The target is a GTA-gp10 family protein from Phyllobacteriaceae.

Target sequence: MISATFDGAEREFRIRREHVPYLERAMGRPLYAILRDFTAGEWRFDDVAAIVSFALHGPAPSDRQAMAFARQAAHYGVTLRASYAPHRNVVAVLERDGHGNFASLAADILTDTIFGDTKEASDA

Starting nanobody, numbered sequentially along the chain: EVQLVESGGGLVQAGGSLRLSCAASGSTFNSVLIGWYRQAPGKQRVVVASIFNDGITLYSNSVKGRFTISRDNAKNTVYLQMNSLKPEDTAVYYCWLFTESYERYWGQGTQVTVSS

Modelled complex:
Amino acid sequence: MISATFDGAEREFRIRREHVPYLERAMGRPLYAILRDFTAGEWRFDDVAAIVSFALHGPAPSDRQAMAFARQAAHYGVTLRASYAPHRNVVAVLERDGHGNFASLAADILTDTIFGDTKEASDA
Amino acid sequence: EVQLVESGGGLVQAGGSLRLSCAASGSTFNSVLIGWYRQAPGKQRVVVASIFNDGITLYSNSVKGRFTISRDNAKNTVYLQMNSLKPEDTAVYYCWLFTESYERYWGQGTQVTVSS
Repeated sequence: MISATFDGAEREFRIRREHVPYLERAMGRPLYAILRDFTAGEWRFDDVAAIVSFALHGPAPSDRQAMAFARQAAHYGVTLRASYAPHRNVVAVLERDGHGNFASLAADILTDTIFGDTKEASDA
Repeated sequence: EVQLVESGGGLVQAGGSLRLSCAASGSTFNSVLIGWYRQAPGKQRVVVASIFNDGITLYSNSVKGRFTISRDNAKNTVYLQMNSLKPEDTAVYYCWLFTESYERYWGQGTQVTVSS
């Protein structure tokens, strides 16, 4: 879990491991590949927005419904596209302040998600 | 099953150098990431350095420019060269490895102590 100032307030950022497969399908590649790109200085707006928004807000009810529907379709041999729309307030902050200013936050979130100990889960 | 064995820790004066080694044994062909994290007394574990399959490296800001991670695939060994050591680098250093399925393996750790 990462604590950081975002839009003037202290916020907590976390991507739960159970949500990683869905988020990876929605983003089209593994989170470690996205972290590698950020480390190489290649941060896309959509990647920063998705990581920050998903870590701040988690899956919306519609995202949870899409996850369930995708599992049902897969039972019948159909692979549905996954998608995730970042929250409008996160997109607005990134557009206003420049998404590059949030690339290090997004990288910290990914590092915590990939390398974080399960014992660090907030259920303690 | 993967086993990781760290070595190279010890006591060193500030400004000195140490080289940590992590020998990996077992089935490591599906690993995507290997690296080091450390835990200082009374603090949380933090990632220090990691290296991807293609050689891209990631460093924490506190060690950039002083530490270098490298990988010898023929020996299944990862190294952490630590230069310009500071007392705040004192910690137990753990080697770790991630697989494509995000399974994590780590060793017992090696103590690094940097005296003033």

Every structure and every change in binding described here is computed, not measured.

## Mutant 1: Ser50Lys/Ser101Asp

Q: Relative to the starting nanobody, is Ser50Lys/Ser101Asp predicted to be a tighter or a looser binder?

A: Looser. The substitutions add a positive charge to CDR2 and a negative one to CDR3. Neither nanobody can be placed reliably on the target, so contacts cannot explain the difference. The starting design remains the parent sequence, the best so far and the base for the next mutant.

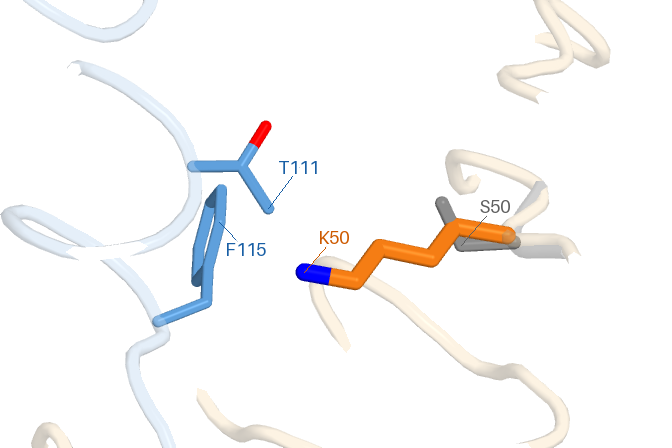
Ser50Lys near target Thr111 and Phe115, with the parent overlaid on the mutant's pose, the old side chain gray, the new one orange and target residues blue. Each close-up shows one of several predicted models, with close polar atoms joined by dashes; the text counts only contacts that most of the models share.

## Mutant 2: Phe98Leu

Q: Does Phe98Leu weaken or strengthen the nanobody's modelled grip?

A: It strengthens it greatly. A credible binding pose emerges, although Leu98 in CDR3 only grazes target Ile114. So little contact hardly explains the gain; perhaps removing the rigid aromatic ring lets the surrounding surface settle against the target. Leu98 joins the parent sequence.

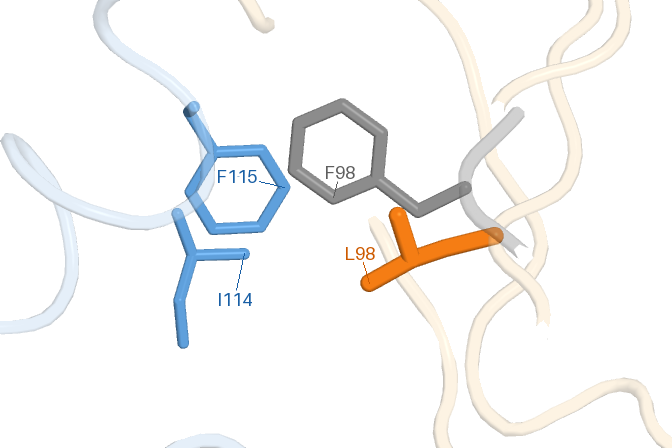
Phe98Leu beside target Ile114 and Phe115.

## Mutant 3: Asp54His/Leu98Ile

Q: How does Asp54His/Leu98Ile change predicted binding?

A: It erodes it severely. In the parent, Asp54 in CDR2 forms a salt bridge with target Arg36, a charge pairing that histidine cannot reproduce. Isoleucine at 98 keeps leucine's size but branches closer to the backbone. The mutant has no dependable pose, and either substitution could be responsible. Neither is kept.

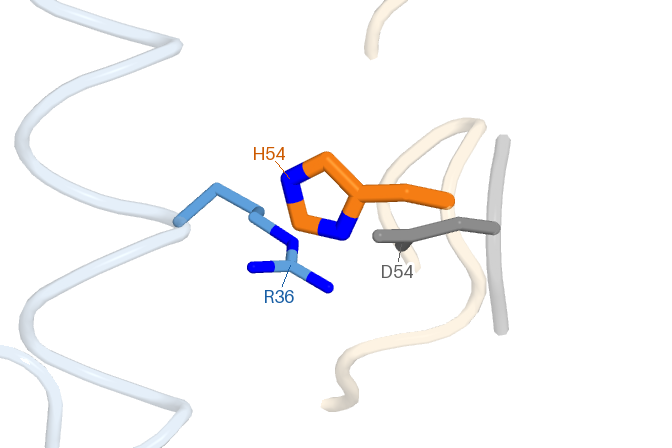
Asp54His overlaid on the parent's pose, with target Arg36.

## Mutant 4: Leu33Phe/Ile56Phe

Q: Is Leu33Phe/Ile56Phe expected to make the nanobody stick better?

A: No, much worse. The parent's Leu33 in CDR1 rests against target Phe115, while its Ile56 in CDR2 lies along target Arg36, Thr39 and Ala40. Phenylalanine keeps both positions hydrophobic, yet the pose becomes uncertain, suggesting that at least one ring fits poorly. The parent stands.

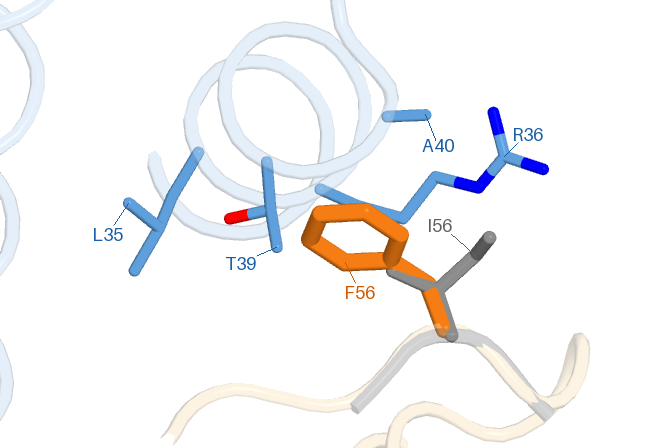
Ile56Phe overlaid on the parent's pose, with target Leu35, Arg36, Thr39 and Ala40.

## Mutant 5: Phe52Leu/Ile56Gln

Q: Does Phe52Leu/Ile56Gln raise, lower or preserve computed binding?

A: It lowers it sharply. Phe52 in CDR2 covers target Leu35 and Arg36, on the same helix that the binder's Ile56 touches. Trading an aromatic face for leucine while making its neighbor polar may remove too much packing, though without a trustworthy pose this is conjecture. The pair is dropped.

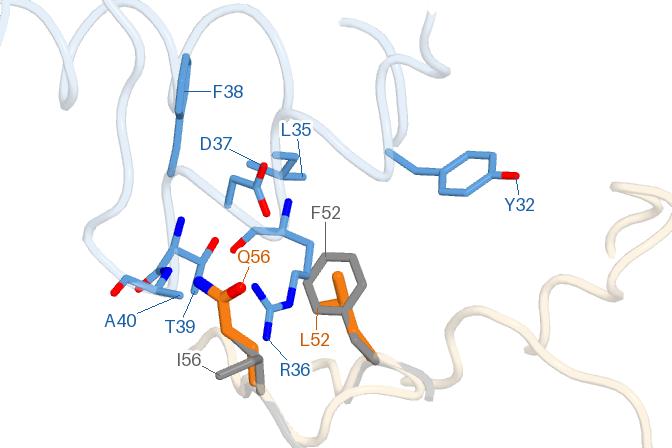
Phe52Leu/Ile56Gln overlaid on the parent's pose, with target Tyr32 and Leu35 through Ala40.

## Mutant 6: Arg104Leu

Q: What is the expected outcome of Arg104Leu?

A: Probably diminished binding. Arg104 in CDR3 forms a salt bridge with target Asp117, whereas leucine only brushes target Phe115, Thr118 and Ala121. The nanobody shifts, and its framework Tyr37 loses both packing and a hydrogen bond to target Phe115. New contacts, including binder Leu98 and Tyr102 against target Ile114, apparently do not compensate. Arg104 stays.

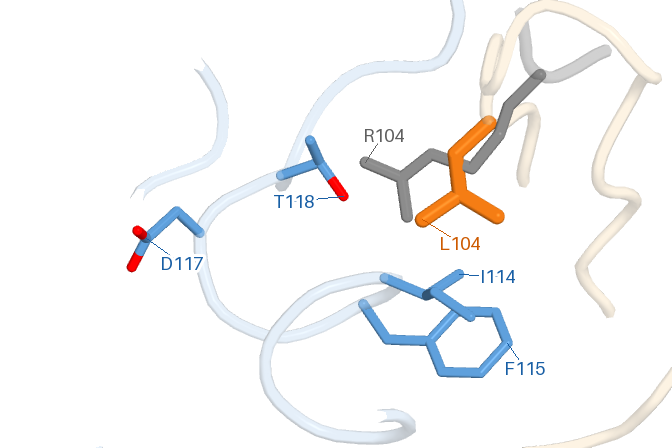
Arg104Leu with target Ile114, Phe115, Asp117 and Thr118.

## Mutant 7: Arg104Tyr

Q: Is Arg104Tyr modelled as a tighter or a looser binder than the parent sequence?

A: Looser. Tyrosine leans on target Ile114 and hydrogen-bonds to its backbone, but the salt bridge to target Asp117 goes, as does binder Gln44's contact with target Lys119. The new contacts seem worth less than the old ones with this charged loop. The parent is unchanged.

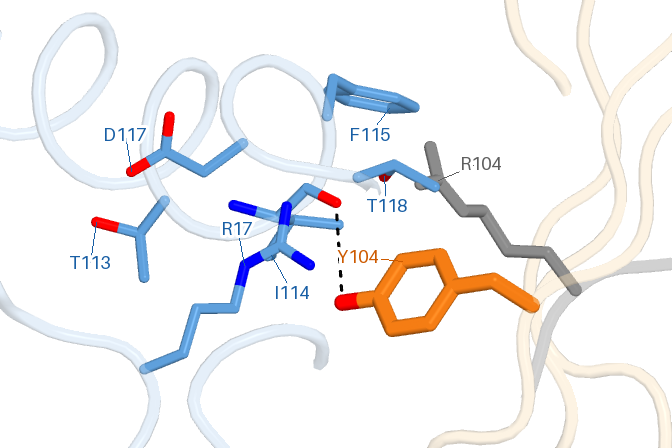
Arg104Tyr with target Arg17, Ile114, Phe115, Asp117 and Thr118.

## Mutant 8: Leu33Met/Leu58Lys

Q: What does Leu33Met/Leu58Lys do to predicted binding?

A: It erodes it badly. Both parent leucines press against target Phe115. Met33 keeps that contact, but Lys58 in CDR2 merely skims target Thr39, Asp108 and Thr111. The pose moves, and binder Tyr37 loses its hold on target Phe115 even as binder Leu98 gains one. A charge beside this hydrophobic patch is a plausible cause, though it is not tested alone. Both substitutions are discarded.

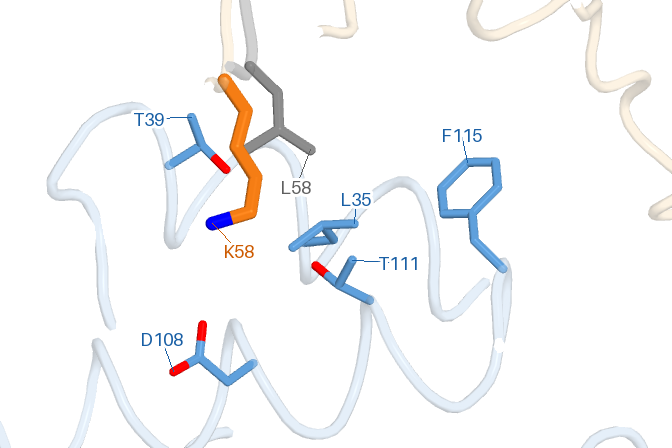
Leu58Lys with target Leu35, Thr39, Asp108, Thr111 and Phe115.

## Mutant 9: Val32Leu

Q: Does Val32Leu improve the nanobody's predicted hold on the target?

A: No, it makes it far worse. Val32 in CDR1 sits against target Tyr32, and with leucine there no convincing pose is found. Since both side chains are hydrophobic, the likely problem is leucine's extra length or different branching. Valine stays.

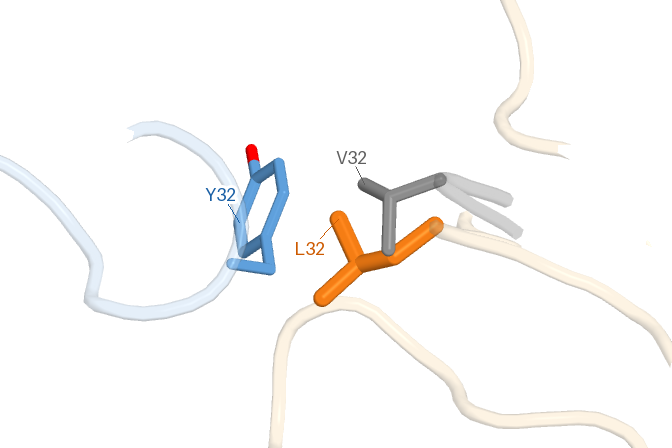
Val32Leu beside target Tyr32.

## Mutant 10: Ser50Pro/Arg104Asn

Q: Is computed binding raised, lowered or preserved by Ser50Pro/Arg104Asn?

A: Raised. Ser50 scarcely reaches target Phe115, whereas proline's nonpolar ring packs against it. Asn104 gives up the salt bridge but hydrogen-bonds to the backbone of target Asp117 and Lys119, rests on Thr118 and pairs backbone to backbone with Ala121. A short amide seems well suited to this loop's exposed main chain.

Binder Leu58, Tyr102 and Glu103 also gain contacts with target Leu35, Arg17 and Ala121, respectively, while binder Gln44 leaves target Lys119. Both substitutions enter the parent sequence, and the credit cannot be divided.

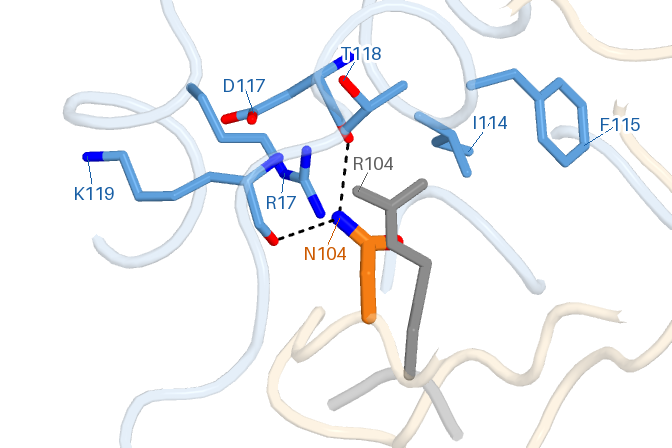
Arg104Asn with target Arg17, Ile114, Phe115 and Asp117 through Lys119.

## Mutant 11: Val32Leu/Leu33Val

Q: What should we expect from Val32Leu/Leu33Val?

A: Probably much weaker binding. The swap alters the side chains that meet target Tyr32 and Phe115, and the pose is no longer well defined. Leu32 was already unfavorable alone, and shrinking its neighbor does not rescue it. The parent is retained.

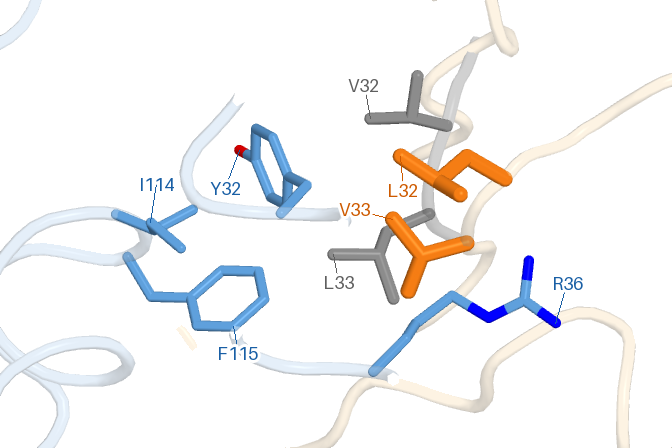
Val32Leu/Leu33Val with target Tyr32, Arg36, Ile114 and Phe115.

## Mutant 12: Ile56Asn/Asn104Lys

Q: Compared with the parent sequence, is Ile56Asn/Asn104Lys predicted to bind more tightly or more loosely?

A: Far more loosely. Ile56's packing against target Thr39 dwindles to a light touch with asparagine. Lys104 loses the hydrogen bonds to the target loop and only grazes target Ile114, so a positive charge here does not guarantee a salt bridge. Binder Glu103, Tyr105 and Trp106 lose contacts too, suggesting that this whole stretch loosens. Neither substitution is kept.

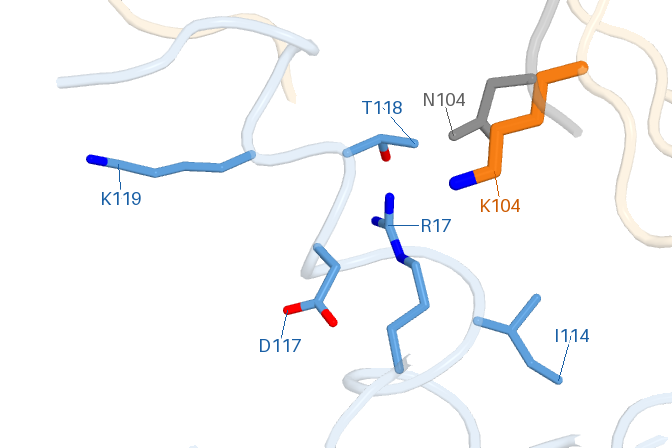
Asn104Lys with target Arg17, Ile114 and Asp117 through Lys119.

## Mutant 13: Phe52Trp/Ile56Gln

Q: Is the modelled grip weakened or strengthened by Phe52Trp/Ile56Gln?

A: Strengthened. Trp52 preserves the packing against target Leu35 and Arg36 and adds a hydrogen bond to the backbone of target Tyr32, something phenylalanine's ring cannot offer. Gln56 spreads from target Thr39 to Arg36 and Ala40, hydrogen-bonding to both the side chain and backbone of Thr39. Binder Leu58 loses contact with target Leu35.

Gln56 fared poorly alongside Leu52 in an earlier parent, so its value may depend on a large aromatic neighbor. Both substitutions are carried forward.

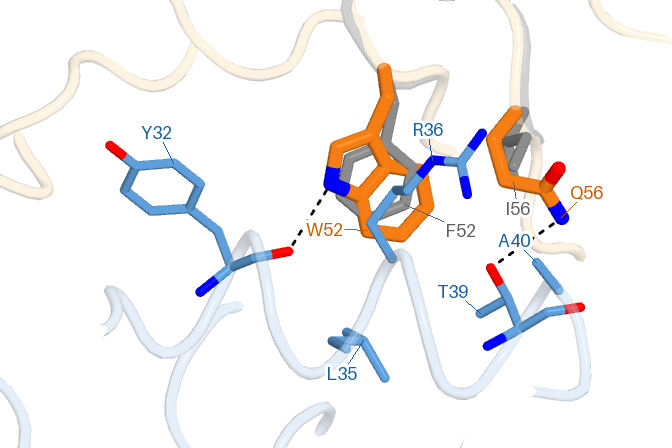
Phe52Trp/Ile56Gln with target Tyr32, Leu35, Arg36, Thr39 and Ala40.

## Mutant 14: Glu100Asp/Tyr102Phe

Q: How does predicted binding respond to Glu100Asp/Tyr102Phe?

A: It falls steeply. In the parent's CDR3, Glu100 hardly meets target Tyr32, but Tyr102 nestles among target Arg17, Val20, Glu24, Tyr32 and Ile114. It also hydrogen-bonds to target Glu24 and the backbone of Leu31 and Tyr32. Losing the hydroxyl could explain why no reliable pose remains, although Asp100 may contribute. The parent stands.

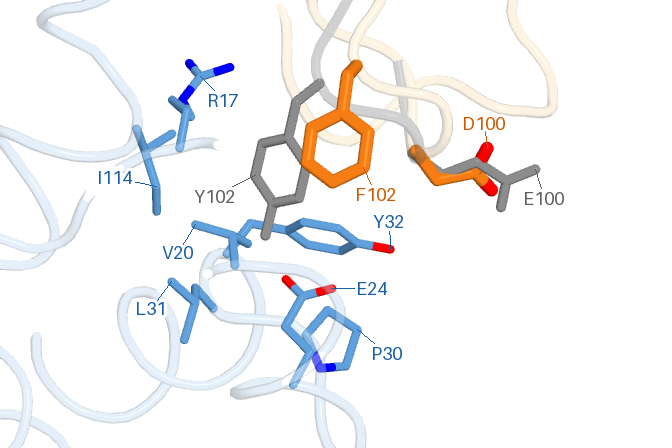
Glu100Asp/Tyr102Phe overlaid on the parent's pose, with target Arg17, Val20, Glu24, Leu31, Tyr32 and Ile114.

## Mutant 15: Trp52Ala/Asp54Trp

Q: Is the nanobody predicted to stick better with Trp52Ala/Asp54Trp?

A: No, far worse. Alanine removes the ring that covers target Leu35 and Arg36, and tryptophan at 54 removes the charge that pairs with that arginine. The mutant cannot be placed with confidence, so a ring two positions along appears to be no replacement. Both substitutions are dropped.

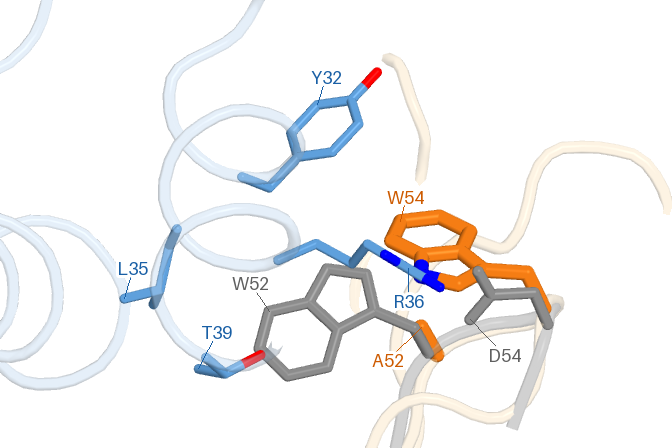
Trp52Ala/Asp54Trp overlaid on the parent's pose, with target Tyr32, Leu35, Arg36 and Thr39.

## Mutant 16: Leu33Val/Leu58Val

Q: Does Leu33Val/Leu58Val raise, lower or preserve modelled affinity?

A: It lowers it greatly. Val33 still meets target Phe115, and binder Trp52 now does too, but Val58 only just reaches target Thr39, where leucine packed. Farther away, binder Tyr102, Glu103 and Asn104 lose contacts with target Arg17, Ala121 and Asp117, respectively. Shorter side chains may therefore affect how CDR3 sits. The leucines stay.

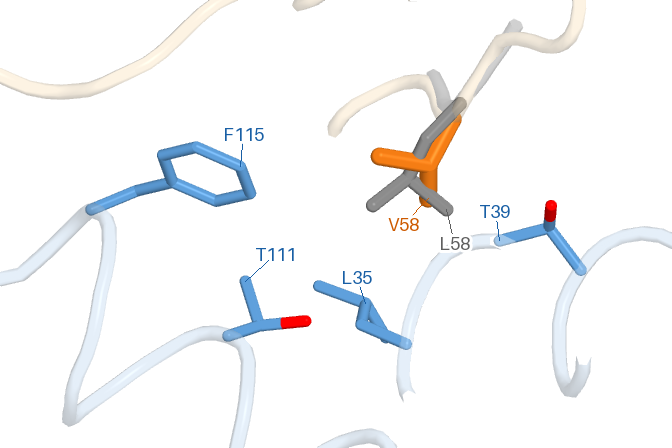
Leu58Val with target Leu35, Thr39, Thr111 and Phe115.

## Mutant 17: Tyr102Asn/Asn104Leu

Q: What binding outcome is expected for Tyr102Asn/Asn104Leu?

A: Probably a large loss. Asparagine at 102 is likely too short to span tyrosine's site between target Glu24 and Tyr32, and leucine's side chain at 104 cannot hydrogen-bond to the target loop. There is no dependable pose to check either idea against, and the parent is kept.

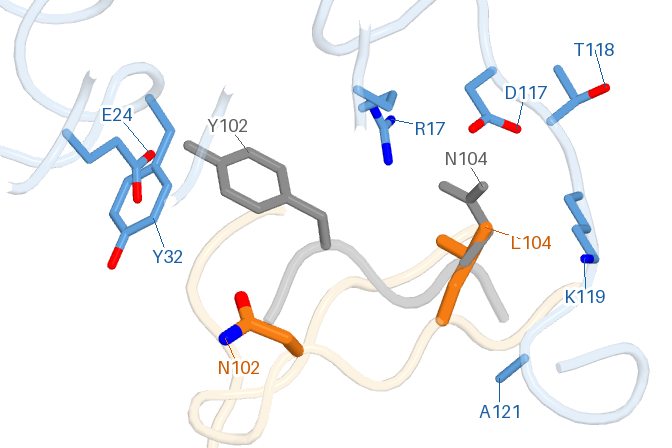
Tyr102Asn/Asn104Leu overlaid on the parent's pose, with target Arg17, Glu24, Tyr32, Asp117 through Lys119 and Ala121.

## Mutant 18: Tyr102Ser

Q: Is Tyr102Ser computed to be a tighter or a looser binder than the parent sequence?

A: Much looser. Serine keeps a hydroxyl but makes no lasting contact with the target. The nanobody shifts, costing its Gln56 the hydrogen bonds to target Thr39 and its Tyr37 the packing against target Thr118. This single substitution isolates the importance of Tyr102, whose ring presumably both fills the site and positions the hydroxyl. Tyrosine stays.

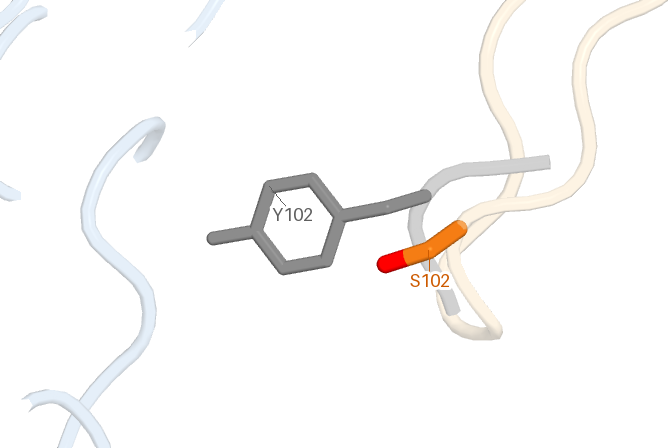
Tyr102Ser, with the parent overlaid on the mutant's pose.

## What the predictions favor

The best design is mutant 13, which carries Ser50Pro/Phe52Trp/Ile56Gln/Phe98Leu/Arg104Asn. It is predicted to bind far better than the starting nanobody, through a confidently modelled interface.

Final sequence: EVQLVESGGGLVQAGGSLRLSCAASGSTFNSVLIGWYRQAPGKQRVVVAPIWNDGQTLYSNSVKGRFTISRDNAKNTVYLQMNSLKPEDTAVYYCWLLTESYENYWGQGTQVTVSS

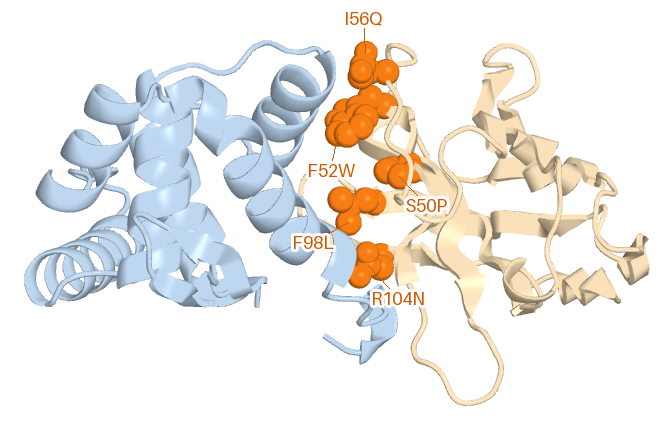
The final complex, with the target pale blue, the nanobody pale orange and side chains that differ from the start as orange spheres.

The predictions favor a close-fitting, largely nonpolar surround for target Phe115, supplied by binder Leu33, Tyr37, Val47, Pro50 and Trp96. Nearby, they strongly prefer leucine to phenylalanine at binder position 98, despite its slight direct contact.

Along the target helix from Tyr32 to Ala40, they favor a binder with compact valine at 32, a large aromatic at 52, aspartate at 54 facing target Arg36, and leucine at 58. Glutamine suits position 56 when paired with Trp52.

In CDR3, they favor tyrosine at 102 for both packing and hydrogen bonds. Asparagine at 104, introduced together with Pro50, engages the backbone of the target stretch from Asp117 to Ala121, supported by binder Glu103, Tyr105 and Trp106.

The clearest things to avoid are leucine at binder position 32, serine at 102, and leucine or tyrosine at 104. Paired substitutions also argue against shrinking 52, removing the charge at 54, replacing the leucines at 33 and 58, or losing the hydroxyl at 102. At this interface, even a conservative substitution can carry a large predicted cost.